# Nanobody design against a META domain-containing protein from Alphaproteobacteria

Target sequence: MRLLLLIPALAILGYCKDETVTGHGGADVIWRLAAIDNVPFTADASLWFPEEGVIAGAAPCNRFTARQAAPYPWFHAEAITVGDAACPQLEAEAQFLGTLADMTLVEVIGPVMILSTETGREMVFQAGK

Starting nanobody, numbered sequentially along the chain: QVQLVESGGGLVQTGDSLRLSCAASGRTSSIKYMGWFRQAPGKERELVAAINISNGVTYYADFAKGRFTISRDNAKNMLYLRMSSLKPEDTAVYYCAARHPSVYSRDPEDYDYWGQGTQVTVSS

All structures and binding effects here are model predictions, not experimental measurements.

## 1. Val57 to Ile and Thr58 to Met

Mutating Val57 to Ile and Thr58 to Met, both in CDR2, gives a nanobody predicted to bind more tightly than the starting design. It becomes the template, the design on which further mutants are built and judged.

Like valine, Ile57 rests against the target's Ile80 and Leu97. Met58 keeps the backbone hydrogen bonds to target Ile80 and Val82, and trades threonine's side-chain bonds to Ile80 and Thr81 for packing against Ala79. The binder's Tyr59 also loses a hydrogen bond to target Glu93. Added nonpolar surface may outweigh these losses, though neither mutation can be credited alone.

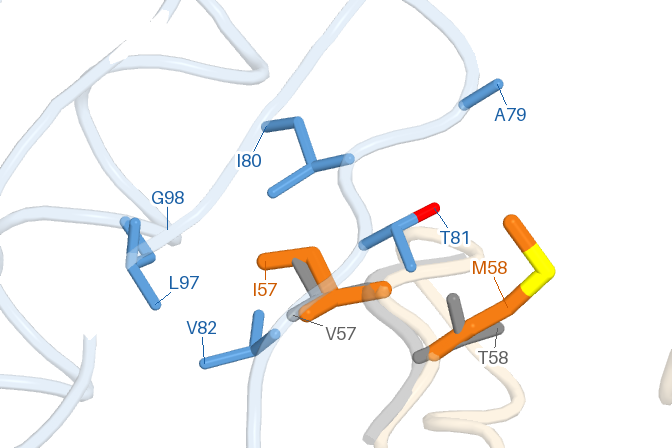
Val57 to Ile and Thr58 to Met near target Ala79, Ile80, Val82 and Leu97, with old side chains gray, new ones orange and target residues blue. Throughout, dashed lines are the polar contacts of just the one model drawn; the text goes by what most predictions agree on, which may be fewer bonds.

## 2. Gly56 to Ser

Changing Gly56 to Ser in CDR2 leaves the score about level, and the template stays. Both residues only graze the target's Ile80, so the added hydroxyl seems to find no useful partner.

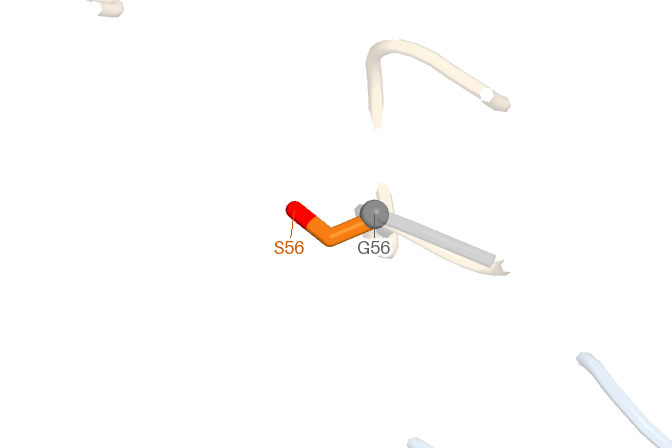
Gly56 to Ser, with no target residue near enough to be drawn.

## 3. Tyr104 to Trp

With Tyr104 mutated to Trp in CDR3, predicted binding is essentially unchanged, and the mutation is not kept. Either ring lies against the target's Asp84. The binder's Leu47 gains packing on that aspartate and Arg106 a hydrogen bond to its backbone, while Val103 loses contact with target Leu90. These shifts may roughly cancel.

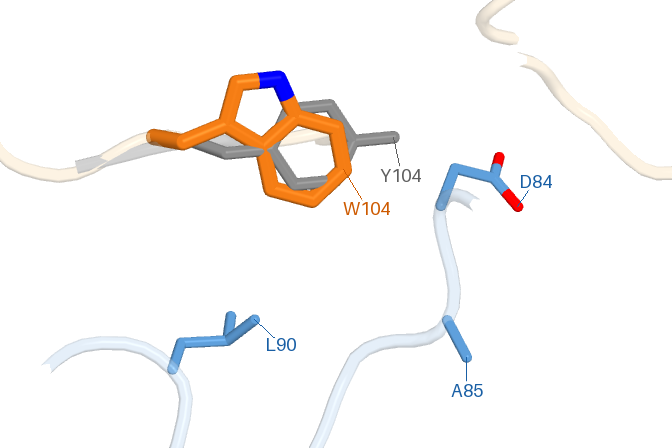
Tyr104 to Trp beside target Asp84, Ala85 and Leu90.

## 4. Ile57 to Val and Tyr59 to Glu

The mutant combining Ile57 to Val with Tyr59 to Glu is far inferior by the score and is set aside. It cannot be placed reliably on the target, so its contacts are unknown. In the template, these CDR2 residues cover the target's Ile80, Leu97 and Val82. Shrinking one and charging the other plausibly spoils this hydrophobic fit, and the nearby target Glu93 could repel a glutamate.

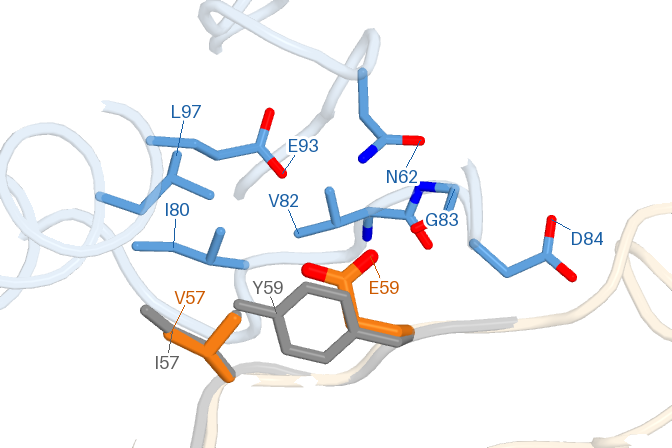
Ile57 to Val and Tyr59 to Glu, laid onto the template's pose near target Ile80, Val82, Glu93 and Leu97.

## 5. Tyr59 to Met and Val103 to His

Tyr59 to Met in CDR2, together with Val103 to His in CDR3, is predicted to weaken binding, so the template is retained.

Met59 still meets the target's Val82 and also reaches Gly83 and Asp84. Where Val103 packed against target Leu90 and Glu91, histidine only brushes Glu91 and Ala94. The binder's Tyr104 moves from Asp84 to Val82 and Glu93, forming a hydrogen bond with the latter. The new contacts may not repay the loss of nonpolar cover on Leu90, but either mutation could be responsible.

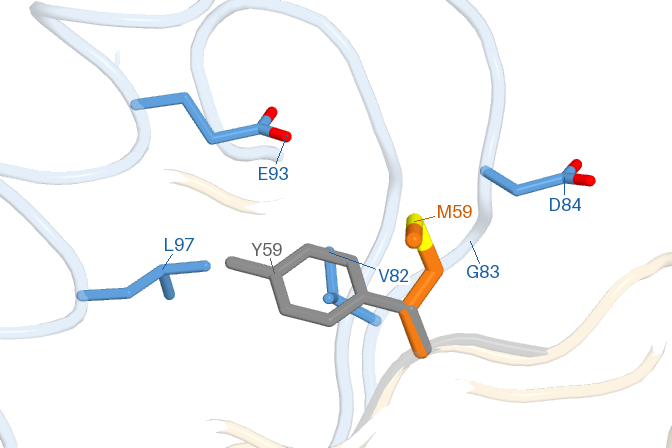
Tyr59 to Met beside target Val82, Gly83 and Asp84.

## 6. Tyr59 to Lys and Tyr104 to Arg

Mutating Tyr59 to Lys and Tyr104 to Arg produces a design predicted to bind much more weakly, and both mutations are dropped.

Lys59 preserves packing on the target's Val82, but Arg104 makes no lasting contact in place of tyrosine's with Asp84. The binder also loses the backbone hydrogen bond from Tyr60 to Asp84 and the packing of Val103 on Leu90. Positive charges might seem suited to this acidic region, yet neither forms a salt bridge.

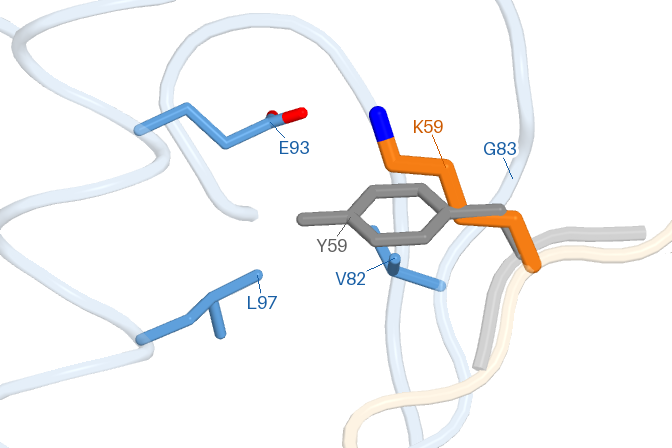
Tyr59 to Lys near target Val82, Gly83, Glu93 and Leu97.

## 7. Asn55 to Phe and Ile57 to Phe

Asn55 to Phe plus Ile57 to Phe, both in CDR2, is much inferior to the template by the score and is discarded. The prediction settles on no dependable binding position. Asn55 only skims the target's Gly98 and Ala101, whereas Ile57 sits against Ile80 and Leu97. Two rigid rings may be more than this surface can accommodate.

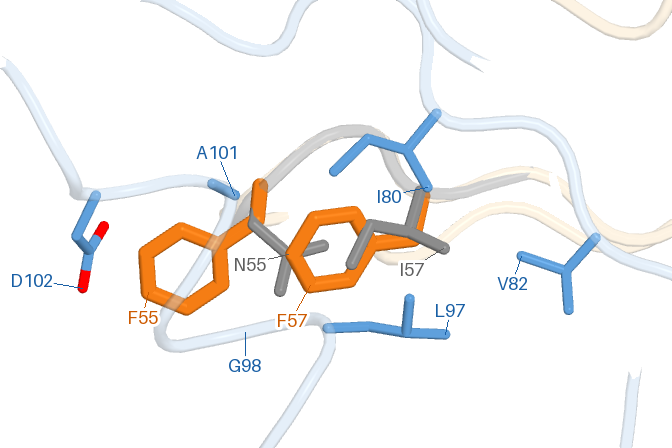
Asn55 to Phe and Ile57 to Phe, laid onto the template's pose near target Ile80, Leu97, Gly98 and Ala101.

## 8. Asn55 to Ser and Tyr104 to Arg

When Asn55 goes to Ser and Tyr104 to Arg, predicted binding becomes far weaker, and the template stands. The complex is too uncertain to read contacts from. Asn55 has little contact to lose, while Tyr104 packs against the target's Asp84. Arg104, shared with mutant 6, is the likelier cause, although it is not tested alone.

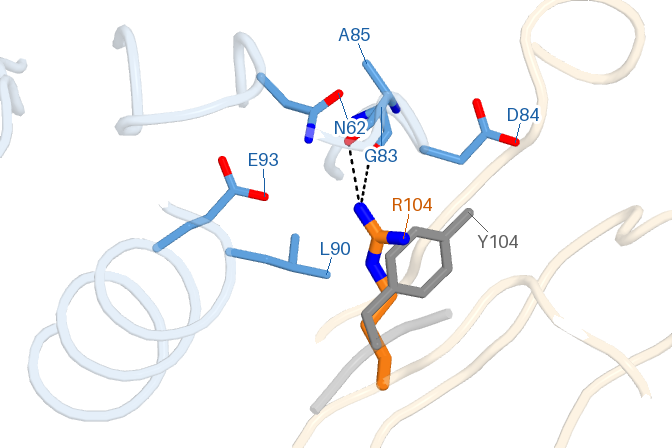
Tyr104 to Arg near target Asp84, Ala85, Leu90 and Glu93.

## 9. Ile57 to Val and Tyr59 to Phe

Pairing Ile57 to Val with Tyr59 to Phe yields a mutant far inferior by the score, which is not carried forward. Val57 still touches the target's Ile80 and Leu97, and Phe59 still touches Val82, so the contacts do not explain the drop. Only a methyl group and a hydroxyl are removed, a reminder that conservative mutations can be costly in these predictions.

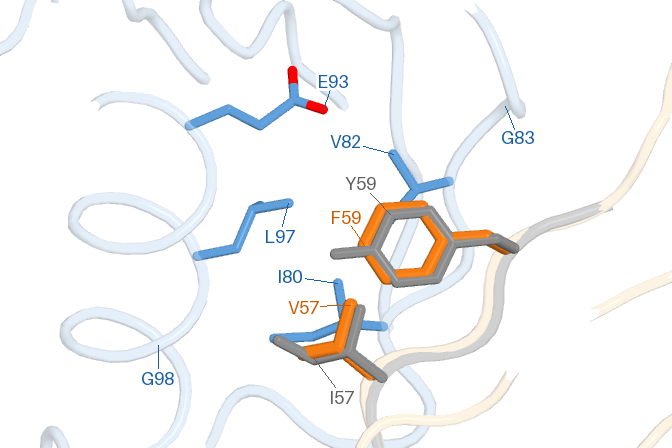
Ile57 to Val and Tyr59 to Phe beside target Ile80, Val82, Glu93 and Leu97.

## 10. Ile57 to Phe and Val103 to Ile

Ile57 to Phe, this time with Val103 to Ile, is predicted to bind much more weakly and is left behind. No reliable arrangement of the two proteins emerges. The template's Ile57 contacts target Ile80 and Leu97, and its Val103 contacts Leu90 and Glu91. Isoleucine is a modest enlargement of valine, so suspicion falls mainly on Phe57, which also appears in mutant 7.

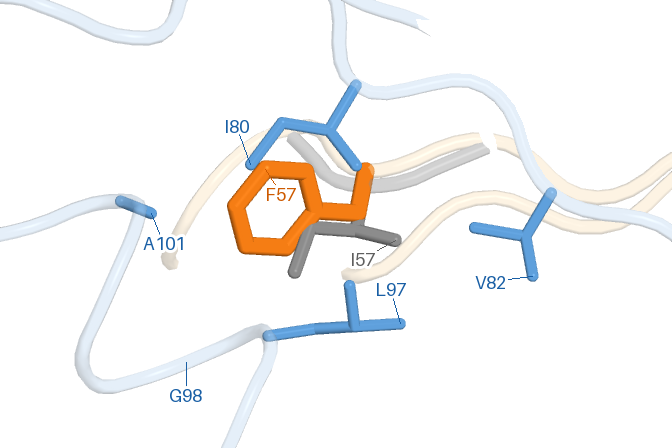
Ile57 to Phe, laid onto the template's pose near target Ile80, Val82 and Leu97.

## 11. Tyr104 to Glu and Arg106 to Ser

The CDR3 mutations Tyr104 to Glu and Arg106 to Ser make the design far inferior by the score, and neither is adopted. Its placement on the target is uncertain. Both original residues lean on the target's Asp84. The mutant puts a negative charge near that aspartate while removing a positive one, so repulsion is a reasonable guess.

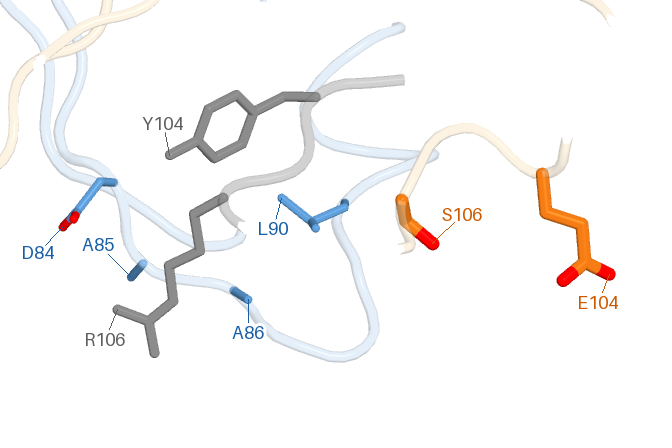
Tyr104 to Glu and Arg106 to Ser, laid onto the template's pose near target Asp84, Ala85, Ala86 and Leu90.

## 12. Tyr104 to Lys

Tyr104 to Lys on its own is predicted to bind far more weakly, leaving the template in place. Tyrosine's packing on the target's Asp84 gives way to a complex with no well-defined geometry. Together with the arginine and glutamate mutants, this suggests that position 104 tolerates charge of either sign poorly, perhaps because sitting near target Leu90 would partly shield it from water.

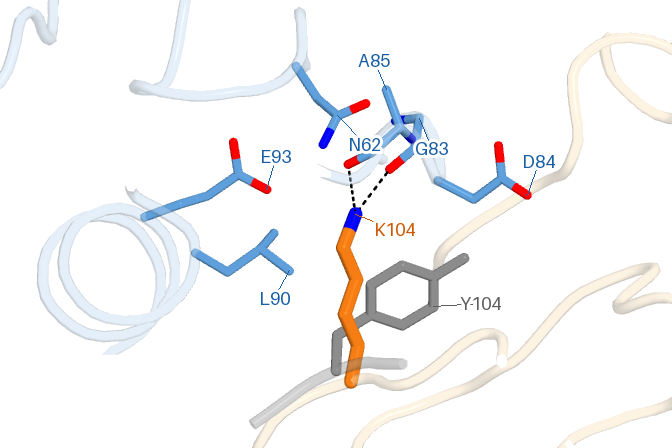
Tyr104 to Lys near target Asp84, Ala85, Leu90 and Glu93.

## 13. Tyr104 to Pro

Mutating Tyr104 to Pro gives a design that is superior by the score, and it becomes the template.

Proline gives up tyrosine's contact with the target's Asp84 and only lightly touches Leu90 and Ala94, while the binder's framework residue Leu47 comes to rest against Asp84. An aromatic ring is evidently not required at 104. Proline is uncharged, like tyrosine and tryptophan, and may also hold CDR3 in a favorable shape, though the contacts alone do not establish this.

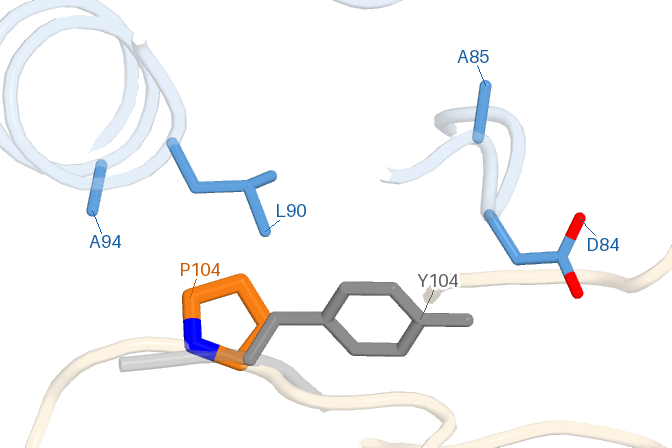
Tyr104 to Pro near target Asp84, Leu90 and Ala94.

## 14. Ile57 to Phe

Ile57 to Phe, made alone on the Pro104 template, is predicted to weaken binding greatly and is not retained. Isoleucine's packing against the target's Ile80 and Leu97 is replaced by no trustworthy fit. Phenylalanine is thus enough to cause a drop like those of mutants 7 and 10. Since both side chains are hydrophobic, size and shape are the probable reasons.

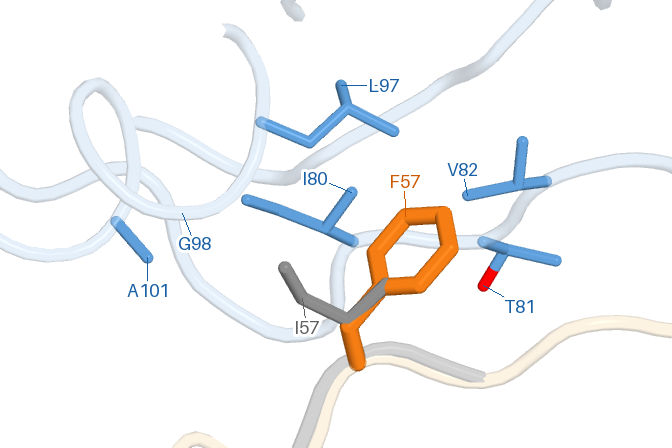
Ile57 to Phe, laid onto the template's pose near target Ile80, Val82 and Leu97.

## 15. Ser102 to Asp and Val103 to Leu

With Ser102 changed to Asp and Val103 to Leu in CDR3, the nanobody is predicted to bind more tightly. Both mutations enter the template.

Ser102 grazed the target's Ala94, whereas Asp102 has no consistent partner. Leu103 keeps valine's contacts with target Leu90 and Glu91, and the binder's Pro104 now packs against Leu90 too. Fuller nonpolar cover of that leucine could explain the gain, but an indirect effect of Asp102 cannot be excluded.

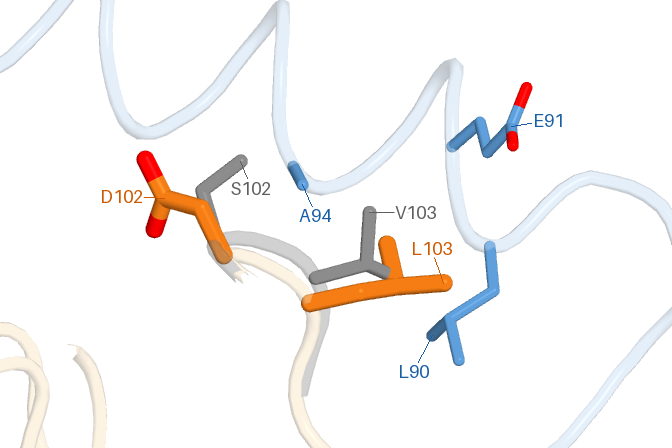
Ser102 to Asp and Val103 to Leu near target Leu90, Glu91 and Ala94.

## 16. Met58 to Asp and Arg106 to Tyr

Met58 to Asp in CDR2, combined with Arg106 to Tyr in CDR3, is far inferior by the score, so the template is unchanged. The mutant has no convincing position on the target. Met58 lies against the target's Ala79 and makes backbone hydrogen bonds with Ile80 and Val82, while Arg106 now only brushes Asp84. Aspartate removes nonpolar surface and generally disfavors strand-like pairing, making it the likelier cause, though the two effects are not separated.

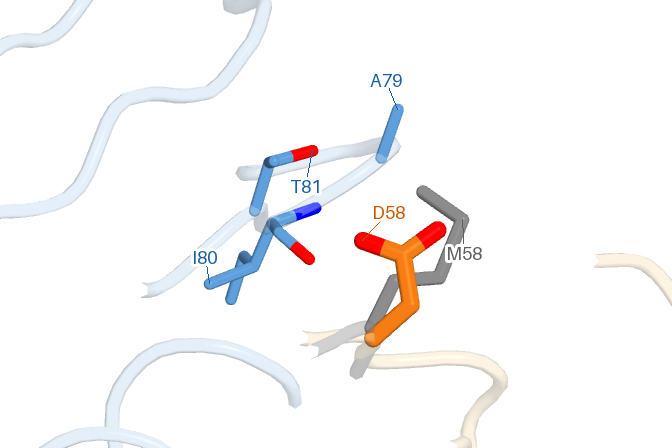
Met58 to Asp, laid onto the template's pose beside target Ala79, Ile80 and Thr81.

## The resulting design and what the target favors

The best design is mutant 15, which carries Ile57, Met58, Asp102, Leu103 and Pro104. It is far superior to the starting nanobody by the score, and its interface is predicted with confidence.

Final sequence: QVQLVESGGGLVQTGDSLRLSCAASGRTSSIKYMGWFRQAPGKERELVAAINISNGIMYYADFAKGRFTISRDNAKNMLYLRMSSLKPEDTAVYYCAARHPDLPSRDPEDYDYWGQGTQVTVSS

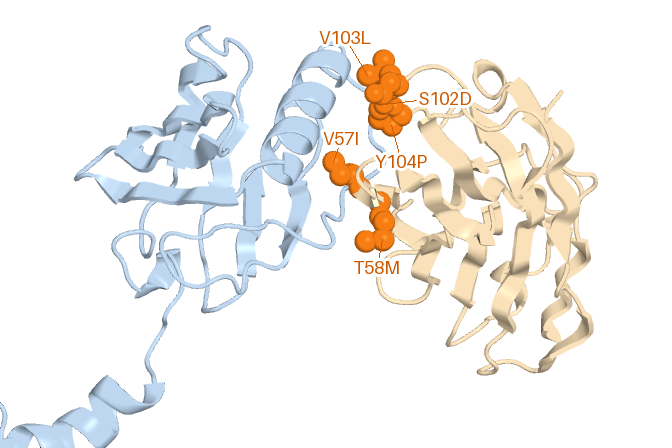
The whole final complex, with the target pale blue, the binder pale orange and side chains that differ from the start as orange spheres.

The predictions favor a binder that pairs its backbone with the target's loop from Ala79 to Asp84 and covers the neighboring helical surface with nonpolar side chains. Binder Met58 and Tyr60 supply the backbone hydrogen bonds, to target Ile80, Val82 and Asp84, while their side chains lie on Ala79 and Thr81. Framework Leu47 adds packing against Asp84.

Binder position 57 favors a branched aliphatic residue, with isoleucine the best supported, against target Ile80 and Leu97. Position 59 is best left as tyrosine over Val82, since every replacement was part of an inferior mutant, although none was tested alone. In CDR3, leucine at 103 and proline at 104 suit the surface around target Leu90 and Glu91. Binder positions 56 and 102 contribute little direct contact.

The predictions argue most clearly against phenylalanine at 57 and lysine at 104. With less certainty, because the evidence comes from paired mutations, they also disfavor other charges at 104, charges at 58 or 59, and histidine at 103. Despite the acidic residues at this site, they favor well-fitted, uncharged packing over added positive charge.